# Minibinder design against a Bacillota peptidoglycan recognition protein

The target is a peptidoglycan recognition protein family protein from Bacillota.

Target sequence: MLKQQLINSSKYDVKCPYEMNPEGICIHNTANDASAQNERDNVNREDNNAEVSFHIAIDDIESIQLIPFNRNTWHAGDGGSGQGNRRYISIEICYSKSGGDRLNKVEAMAARVAAKLLKDYGWGIDKVKAHRDFSNKNCPHRTDMNNLKQMIQSKLNG

Starting binder sequence: VSAPALRTMNLFSALRRKYRAILDPGEQRAAVLADIRALKGADFDEYARLYDAFQREDFEPFRQ

Predicted complex (target, then binder):
């Protein structure tokens, strides 16, 4: 279930300054073992003025939306006008440093959330992208995108 | 993220905002790097590498 816990609006001009009409979903691994709550709280810290942000953090117990989908995030490494940063809803899959059974659970939750978003927007699986589709980074580094897309497609068919 | 890493990322974000009106990516990078040189002096080469990683949203070099 996707829980909304939006960051303070005072952070929007740094974390999500531009309007966005979403065109798809971009998948990331956090490459750390912090919870979704910790990922959201870190973006919201008073002293965090970095242009680093994402819409959704998912762990094995919850999924948190921290930025509205009608605003950009800084997630894709393709610059201030990049298609990934300006057009794609960004999902961070937590617990992706250690991997294992916990990550498998997180990936199952991510597939449910992604399928719901695709249904809400009338998108097919072709709208699910990875960080590496927009810039030169091996991300997601543990999540196999083909396997994840198969899980998402299965939930679309159900 | 450590406090020094966060301060560096905050700095890079502020410099990126300062020069966002420069449309050519190479010119924008050159302007940012000139400010980094003025601020970091002898440490310039390390911070230039960190800036390029930051631009790719590659944060592994910042985990130290």
């Amino acid at each position: 279930m996707l829980k909304q816990q939006l960051i303070n609006s005072s952070k929007y001009d740094v974390k999500c300054p531009y309007e966005m009409n979403p065109e798809g979903i971009c998948i990331h691994n956090t490459a750390n073992d912090a919870s979704a709550q910790n990922e959201r709280d870190n973006v919201n810290r008073e002293d965090n003025n970095a242009e680093v942000s994402f819409h959704i953090a998912i762990d094995d117990i919850e999924s948190i939306q921290l930025i509205p989908f009608n605003r950009n995030t800084w997630h894709a490494g393709d610059g201030g006008s990049g298609q990934g940063n300006r057009r794609y809803i960004s999902i961070e899959i937590c617990y992706s440093k250690s991997g294992g059974d916990r990550l498998n659970k997180v990936e199952a939750m991510a597939a449910r959330v992604a399928a719901k978003l695709l249904k809400d927007y009338g998108w097919g699986i072709d709208k699910v992208k990875a960080h590496r589709d927009f810039s030169n980074k091996n991300c997601p580094h543990r999540t196999d995108m083909n396997n994840l897309k198969q899980m998402i497609q299965s939930k679309l068919n159900g | 993220v450590s406090a020094p890493a966060l301060r560096t990322m905050n700095l890079f974000s502020a410099l990126r905002r300062k020069y966002r009106a420069i449309l050519d990516p190479g010119e924008q990078r050159a302007a940012v790097l000139a400010d980094i040189r003025a601020l970091k002096g002898a440490d310039f080469d390390e911070y230039a590498r960190l800036y390029d990683a930051f631009q790719r949203e590659d944060f592994e070099p910042f985990r130290q």

All structures and binding outcomes here are computed predictions, not measurements.

## Round 1: D58E

The D58E variant shows far poorer predicted binding than the starting design. The binder's Asp58 sits in a loop and only grazes the target's Lys137. Glutamate keeps the charge and adds one methylene, yet the variant cannot be placed reliably on the target. So light a contact does not explain the loss.

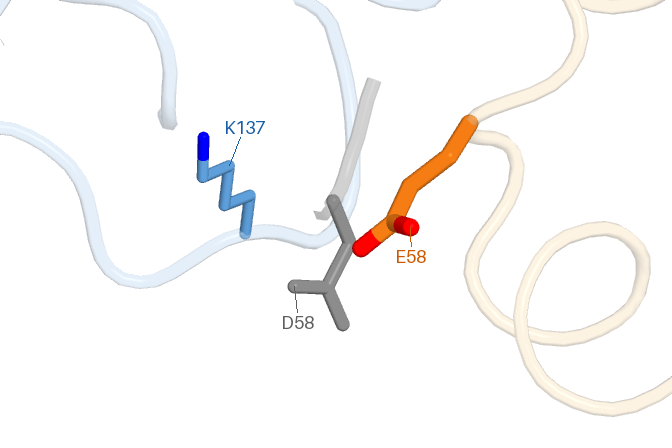
D58E near the target's Lys137, overlaid on the earlier pose, with the old side chain gray, the new one orange and target residues blue. Throughout, dashed lines are the polar contacts of just the one model drawn; the text goes by what most predictions agree on, which may be fewer bonds.

## Round 2: E57M

The E57M variant is compared with the best design so far, and its predicted binding is judged far worse. In the same binder loop, Glu57 hydrogen-bonds to the backbone of the target's His75, Ala76 and Gly77, while its own backbone bonds to Lys137. Methionine lacks the carboxylate, which may matter in this design, but there is no dependable pose to confirm that.

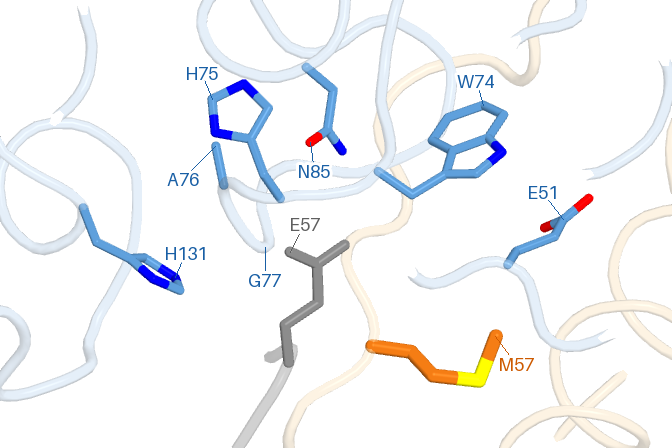
E57M overlaid on the earlier pose, near the target's His75, Ala76 and Gly77.

## Round 3: R17A

R17A is predicted to bind much more loosely than the best design so far. Arg17, on the binder's first helix, joins Arg16 and Arg20 in forming salt bridges with the target's Glu51. Alanine has neither the charge nor the reach, and no convincing complex emerges. The other two arginines apparently cannot compensate.

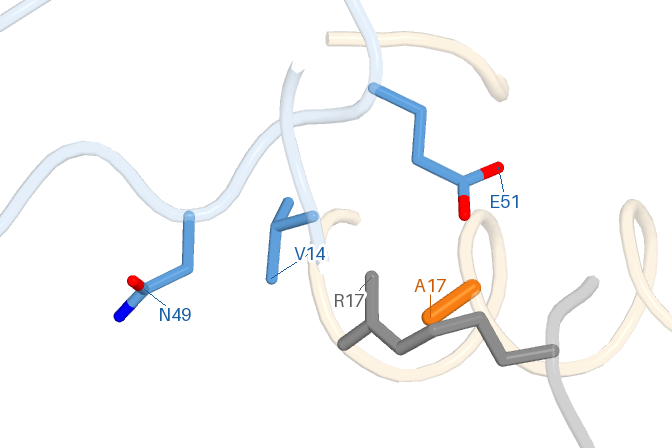
R17A overlaid on the earlier pose, with the target's Val14, Asn49 and Glu51.

## Round 4: L6Q

The L6Q variant shows better predicted binding. Leu6, on the first helix, rests against the target's Asp47 and Asn48. Gln6 still packs against Asn48 and adds hydrogen bonds to it and to Arg45, so an amide likely suits this polar loop better than a hydrocarbon does. Elsewhere, the binder's Met9 gains contact with Ala50, and its Glu57 loses the bond to the His75 backbone. L6Q is carried forward.

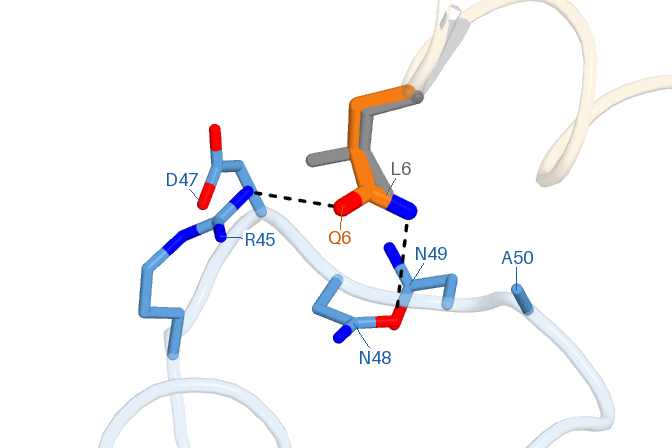
L6Q beside the target's Arg45, Asp47 and Asn48.

## Round 5: R17H and E57L

Set against the best design so far, the R17H and E57L variant is judged far worse in predicted binding. Histidine is shorter than Arg17 and mostly neutral, a poor substitute in the salt bridge with the target's Glu51. Leucine cannot make Glu57's side-chain hydrogen bond to the target's Gly77 backbone. The pose is uncertain, and this round cannot separate the two changes.

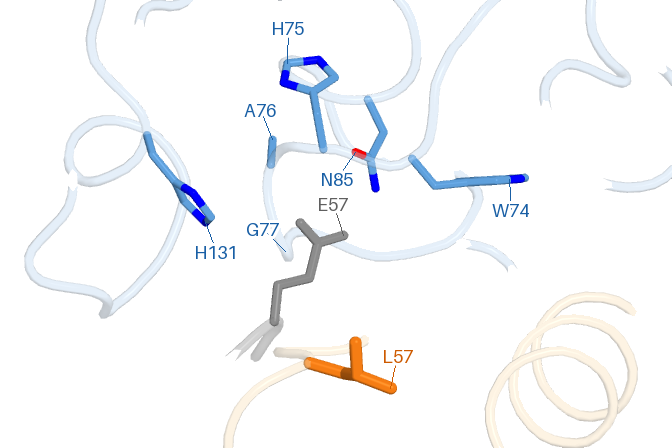
E57L overlaid on the earlier pose, near the target's His75, Gly77 and His131.

## Round 6: F62L

F62L is expected to bind far more weakly than the best design so far. Phe62, on the binder's fourth helix, has no lasting contact with the target, yet the leucine variant finds no reliable binding position. The ring may support the binder's own fold, but the interface contacts offer no explanation.

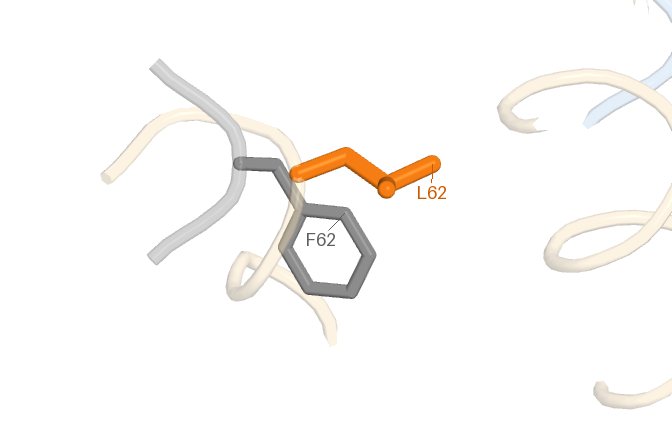
F62L overlaid on the earlier pose, with no target residue close enough to draw.

## Round 7: E57M

The E57M variant, now made with Gln6 present, shows far poorer predicted binding. Before the change, Glu57 lies against the target's His75 and Gly77 and hydrogen-bonds to the Gly77 backbone. As in round 2, the methionine variant has no trustworthy pose, so L6Q is not enough to make this change tolerable.

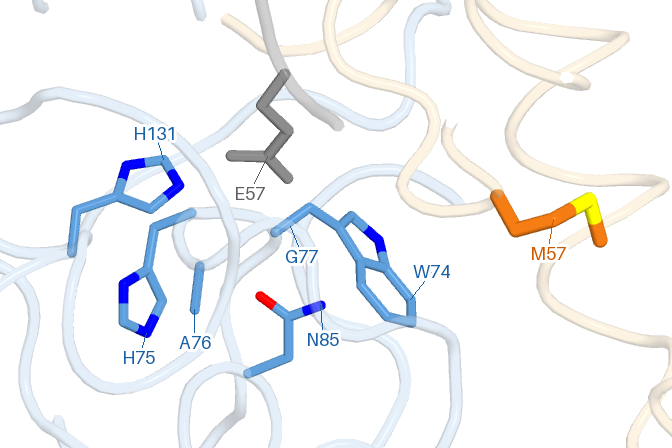
E57M overlaid on the earlier pose, with the target's Trp74, His75, Ala76 and Gly77.

## Round 8: Q6R and N10R

The Q6R and N10R variant is weighed against the best design so far, and its modelled binding is far worse. Gln6 bonds to the target's Arg45 and Asn48. One helical turn along, Asn10 bonds to the backbone of Asp47, Asn49 and Ala50. Two long, positive side chains could crowd this loop or repel Arg45. No credible pose results, and either change could be responsible.

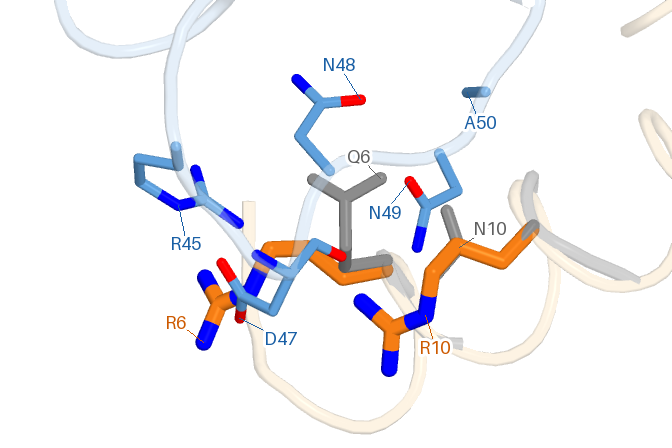
Q6R and N10R overlaid on the earlier pose, beside the target's Arg45, Asp47, Asn48, Asn49 and Ala50.

## Round 9: D35E

D35E is probably indistinguishable from the best design so far in predicted binding. Position 35 lies on the binder's second helix, and neither acid makes a persistent contact with the target. Keeping the charge at a site outside the interface plausibly alters little. Asp35 stays.

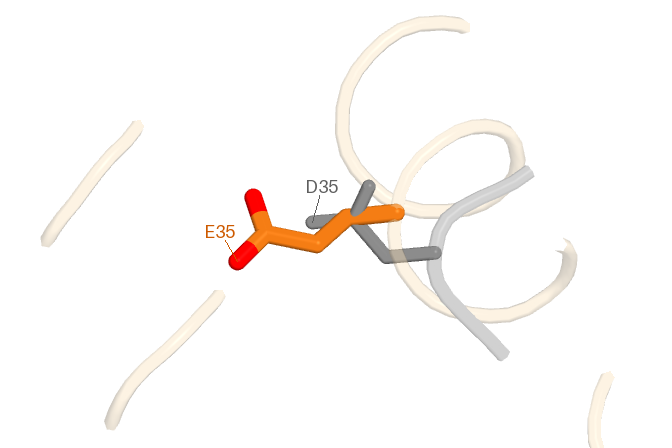
D35E, with no target residue near enough to show.

## Round 10: R17H

The R17H variant shows far poorer predicted binding. Arg17 both packs against the target's Glu51 and pairs with its charge, whereas the histidine variant has no well-defined pose. R17H alone is therefore enough to cause a loss like that in round 5. Together with R17A, this suggests a need for a long, positively charged side chain.

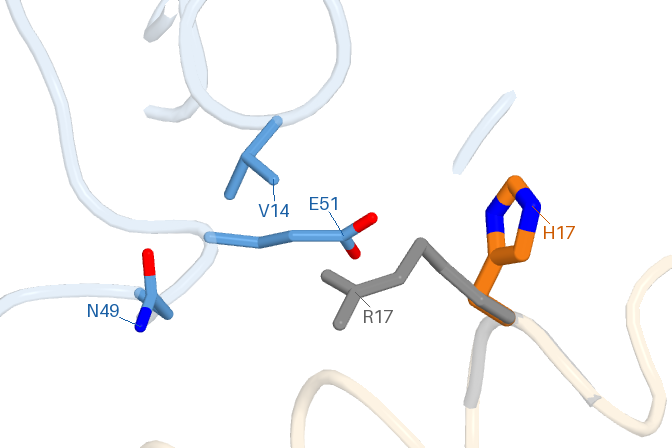
R17H overlaid on the earlier pose, near the target's Val14, Asn49 and Glu51.

## Round 11: K40M

Compared with the best design so far, the K40M variant is judged better in predicted binding. Neither lysine nor methionine at this position on the binder's second helix keeps contact with the target, so the contacts do not account for the gain. An indirect effect on the binder's packing or charge is possible. K40M is kept alongside L6Q.

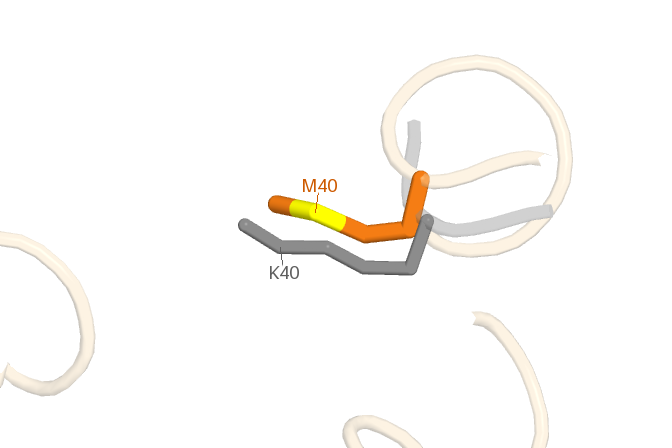
K40M, with no target residue within drawing range.

## Round 12: N10Q

N10Q is predicted to bind much more loosely than the best design so far. Asn10 packs against the target's Asn49 and hydrogen-bonds to the backbone of Asp47, Asn49 and Ala50. Glutamine offers the same amide one methylene farther out, but yields no dependable pose. Hydrogen bonds need precise geometry, so length probably matters here as much as chemistry.

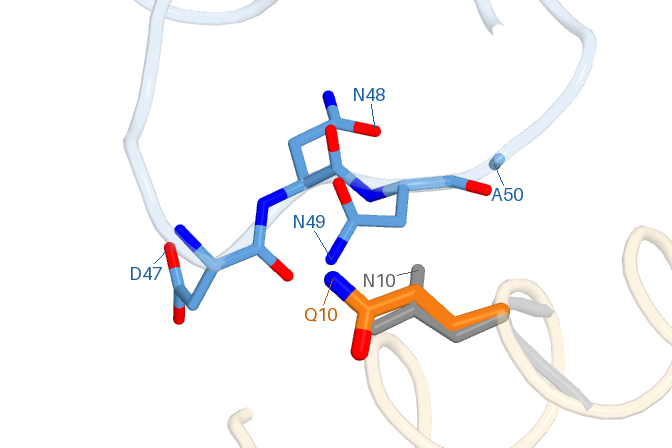
N10Q overlaid on the earlier pose, with the target's Asp47, Asn49 and Ala50.

## Round 13: V1W and S13M

The V1W and S13M variant shows far poorer predicted binding, and its position on the target is unresolved. Val1, at the binder's N-terminus, makes no regular target contact. Ser13, on the first helix, nestles against the target's Ala50 and Glu51 and bonds to the Glu51 backbone. Losing that small hydroxyl side chain is a plausible cause, though neither change is isolated.

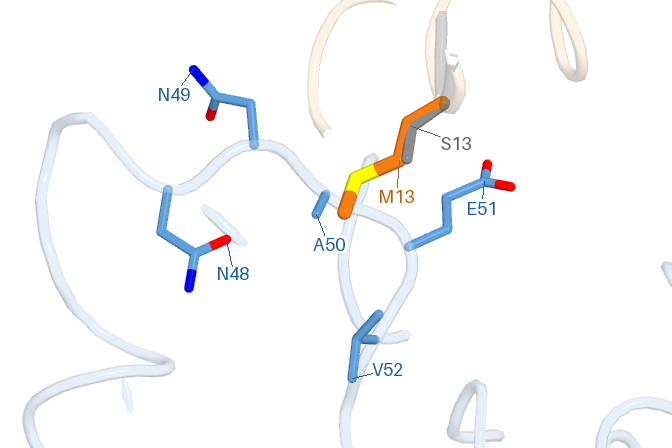
S13M overlaid on the earlier pose, near the target's Ala50, Glu51 and Val52.

## Round 14: S13W

The S13W variant is assessed against the best design so far, and its predicted binding is judged far worse. Tryptophan puts a bulky ring where serine fits closely against the target's Ala50 and Glu51, and no reliable pose is found. Both replacements at this position are larger and lack the hydroxyl, so crowding, the lost hydrogen bond or both may be at work.

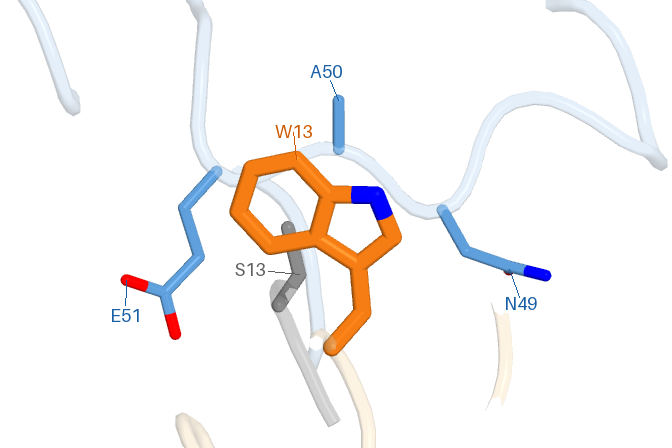
S13W beside the target's Asn49, Ala50 and Glu51.

## Round 15: L39E and E57M

The L39E and E57M variant is predicted to bind far more tightly than the best design so far. Position 39, on the second helix, has no sustained target contact with either side chain. Glu57 at this stage touches the target's Gly77 and His131 and bonds to the Gly77 backbone. Met57 gives up that bond but packs more broadly, across His75, Ala76, Gly77 and His131, and keeps its backbone bond to Lys137.

A flexible, nonpolar side chain seems able to fit this surface. However, E57M fares badly in rounds 2 and 7, where both L39E and K40M are absent, so its effect appears to depend on the rest of the binder. Neither new change can be credited alone, and both are carried forward.

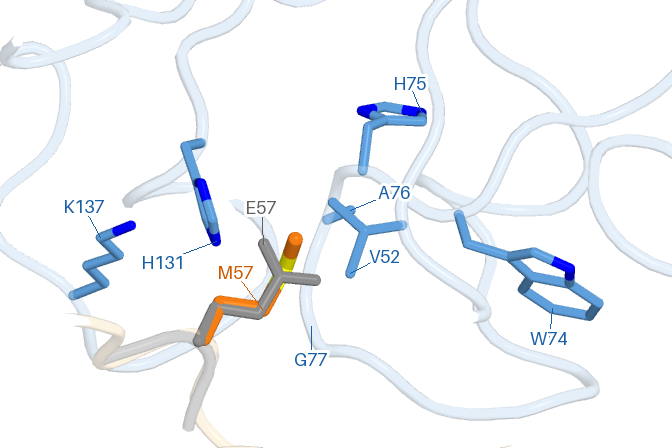
E57M with the target's His75, Ala76, Gly77, His131 and Lys137.

## Round 16: R56W

The R56W variant shows far poorer predicted binding. Arg56, on the binder's third helix, only brushes the target's Lys137, while Trp56 packs against Asn136. The binder's Met57 gains contact with Val52 but loses Ala76, and its Met9 loses Ala50. The ring may shift the binder at a cost that outweighs the new contacts. Arg56 stays.

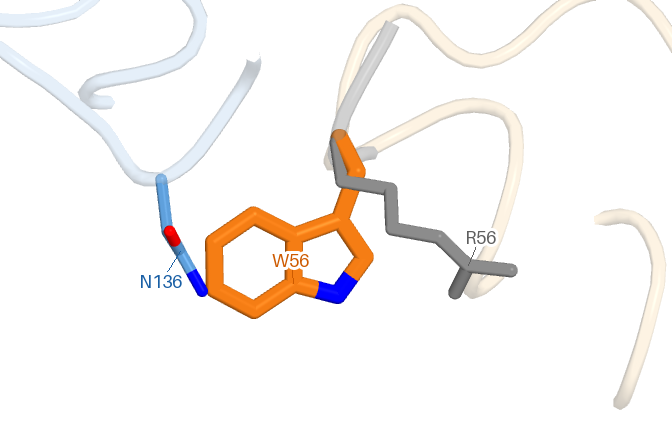
R56W beside the target's Asn136.

## The final design

The best design overall comes from round 15 and carries L6Q, L39E, K40M and E57M. Its interface is modelled with confidence, and its predicted binding is far better than that of the starting design.

Final binder sequence: VSAPAQRTMNLFSALRRKYRAILDPGEQRAAVLADIRAEMGADFDEYARLYDAFQRMDFEPFRQ

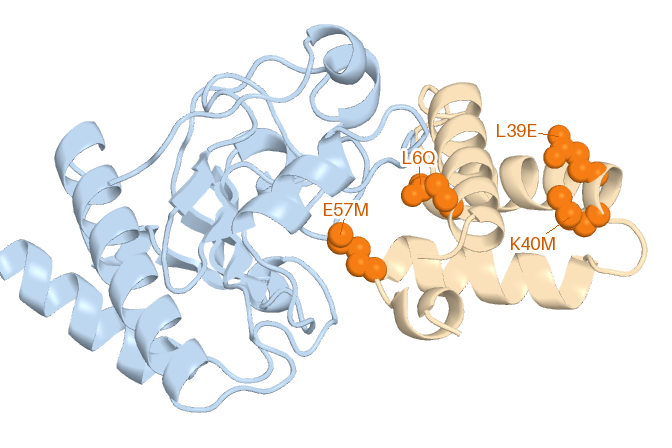
The final complex, with the target pale blue, the binder pale orange and side chains that differ from the start as orange spheres.

## What the target wants from a binder

The predictions favor closely fitted polar side chains along the target's loop from Arg45 to Glu51. Binder position 6 suits glutamine, which bonds to Arg45 and Asn48. Position 10 suits a short amide and position 13 a small hydroxyl, both bonding to the target's backbone. The target's Glu51 is met by the binder's Arg16, Arg17 and Arg20, with Arg20 also packing against Trp74. Of these three, only Arg17 is tested.

Nonpolar contacts complete the modelled interface. The binder's Met9 lies against the target's Ala50, and its Phe54 and Phe59 against Val52, though none of the three is varied. Methionine at position 57 covers the target's His75 to Gly77 and His131, but is favored only in the design that also has Glu39 and Met40.

The predictions argue against larger side chains at binder positions 10 and 13, alanine or histidine at 17, and tryptophan at 56. They also favor keeping Asp58 and Phe62, where even conservative changes are costly despite little or no contact with the target.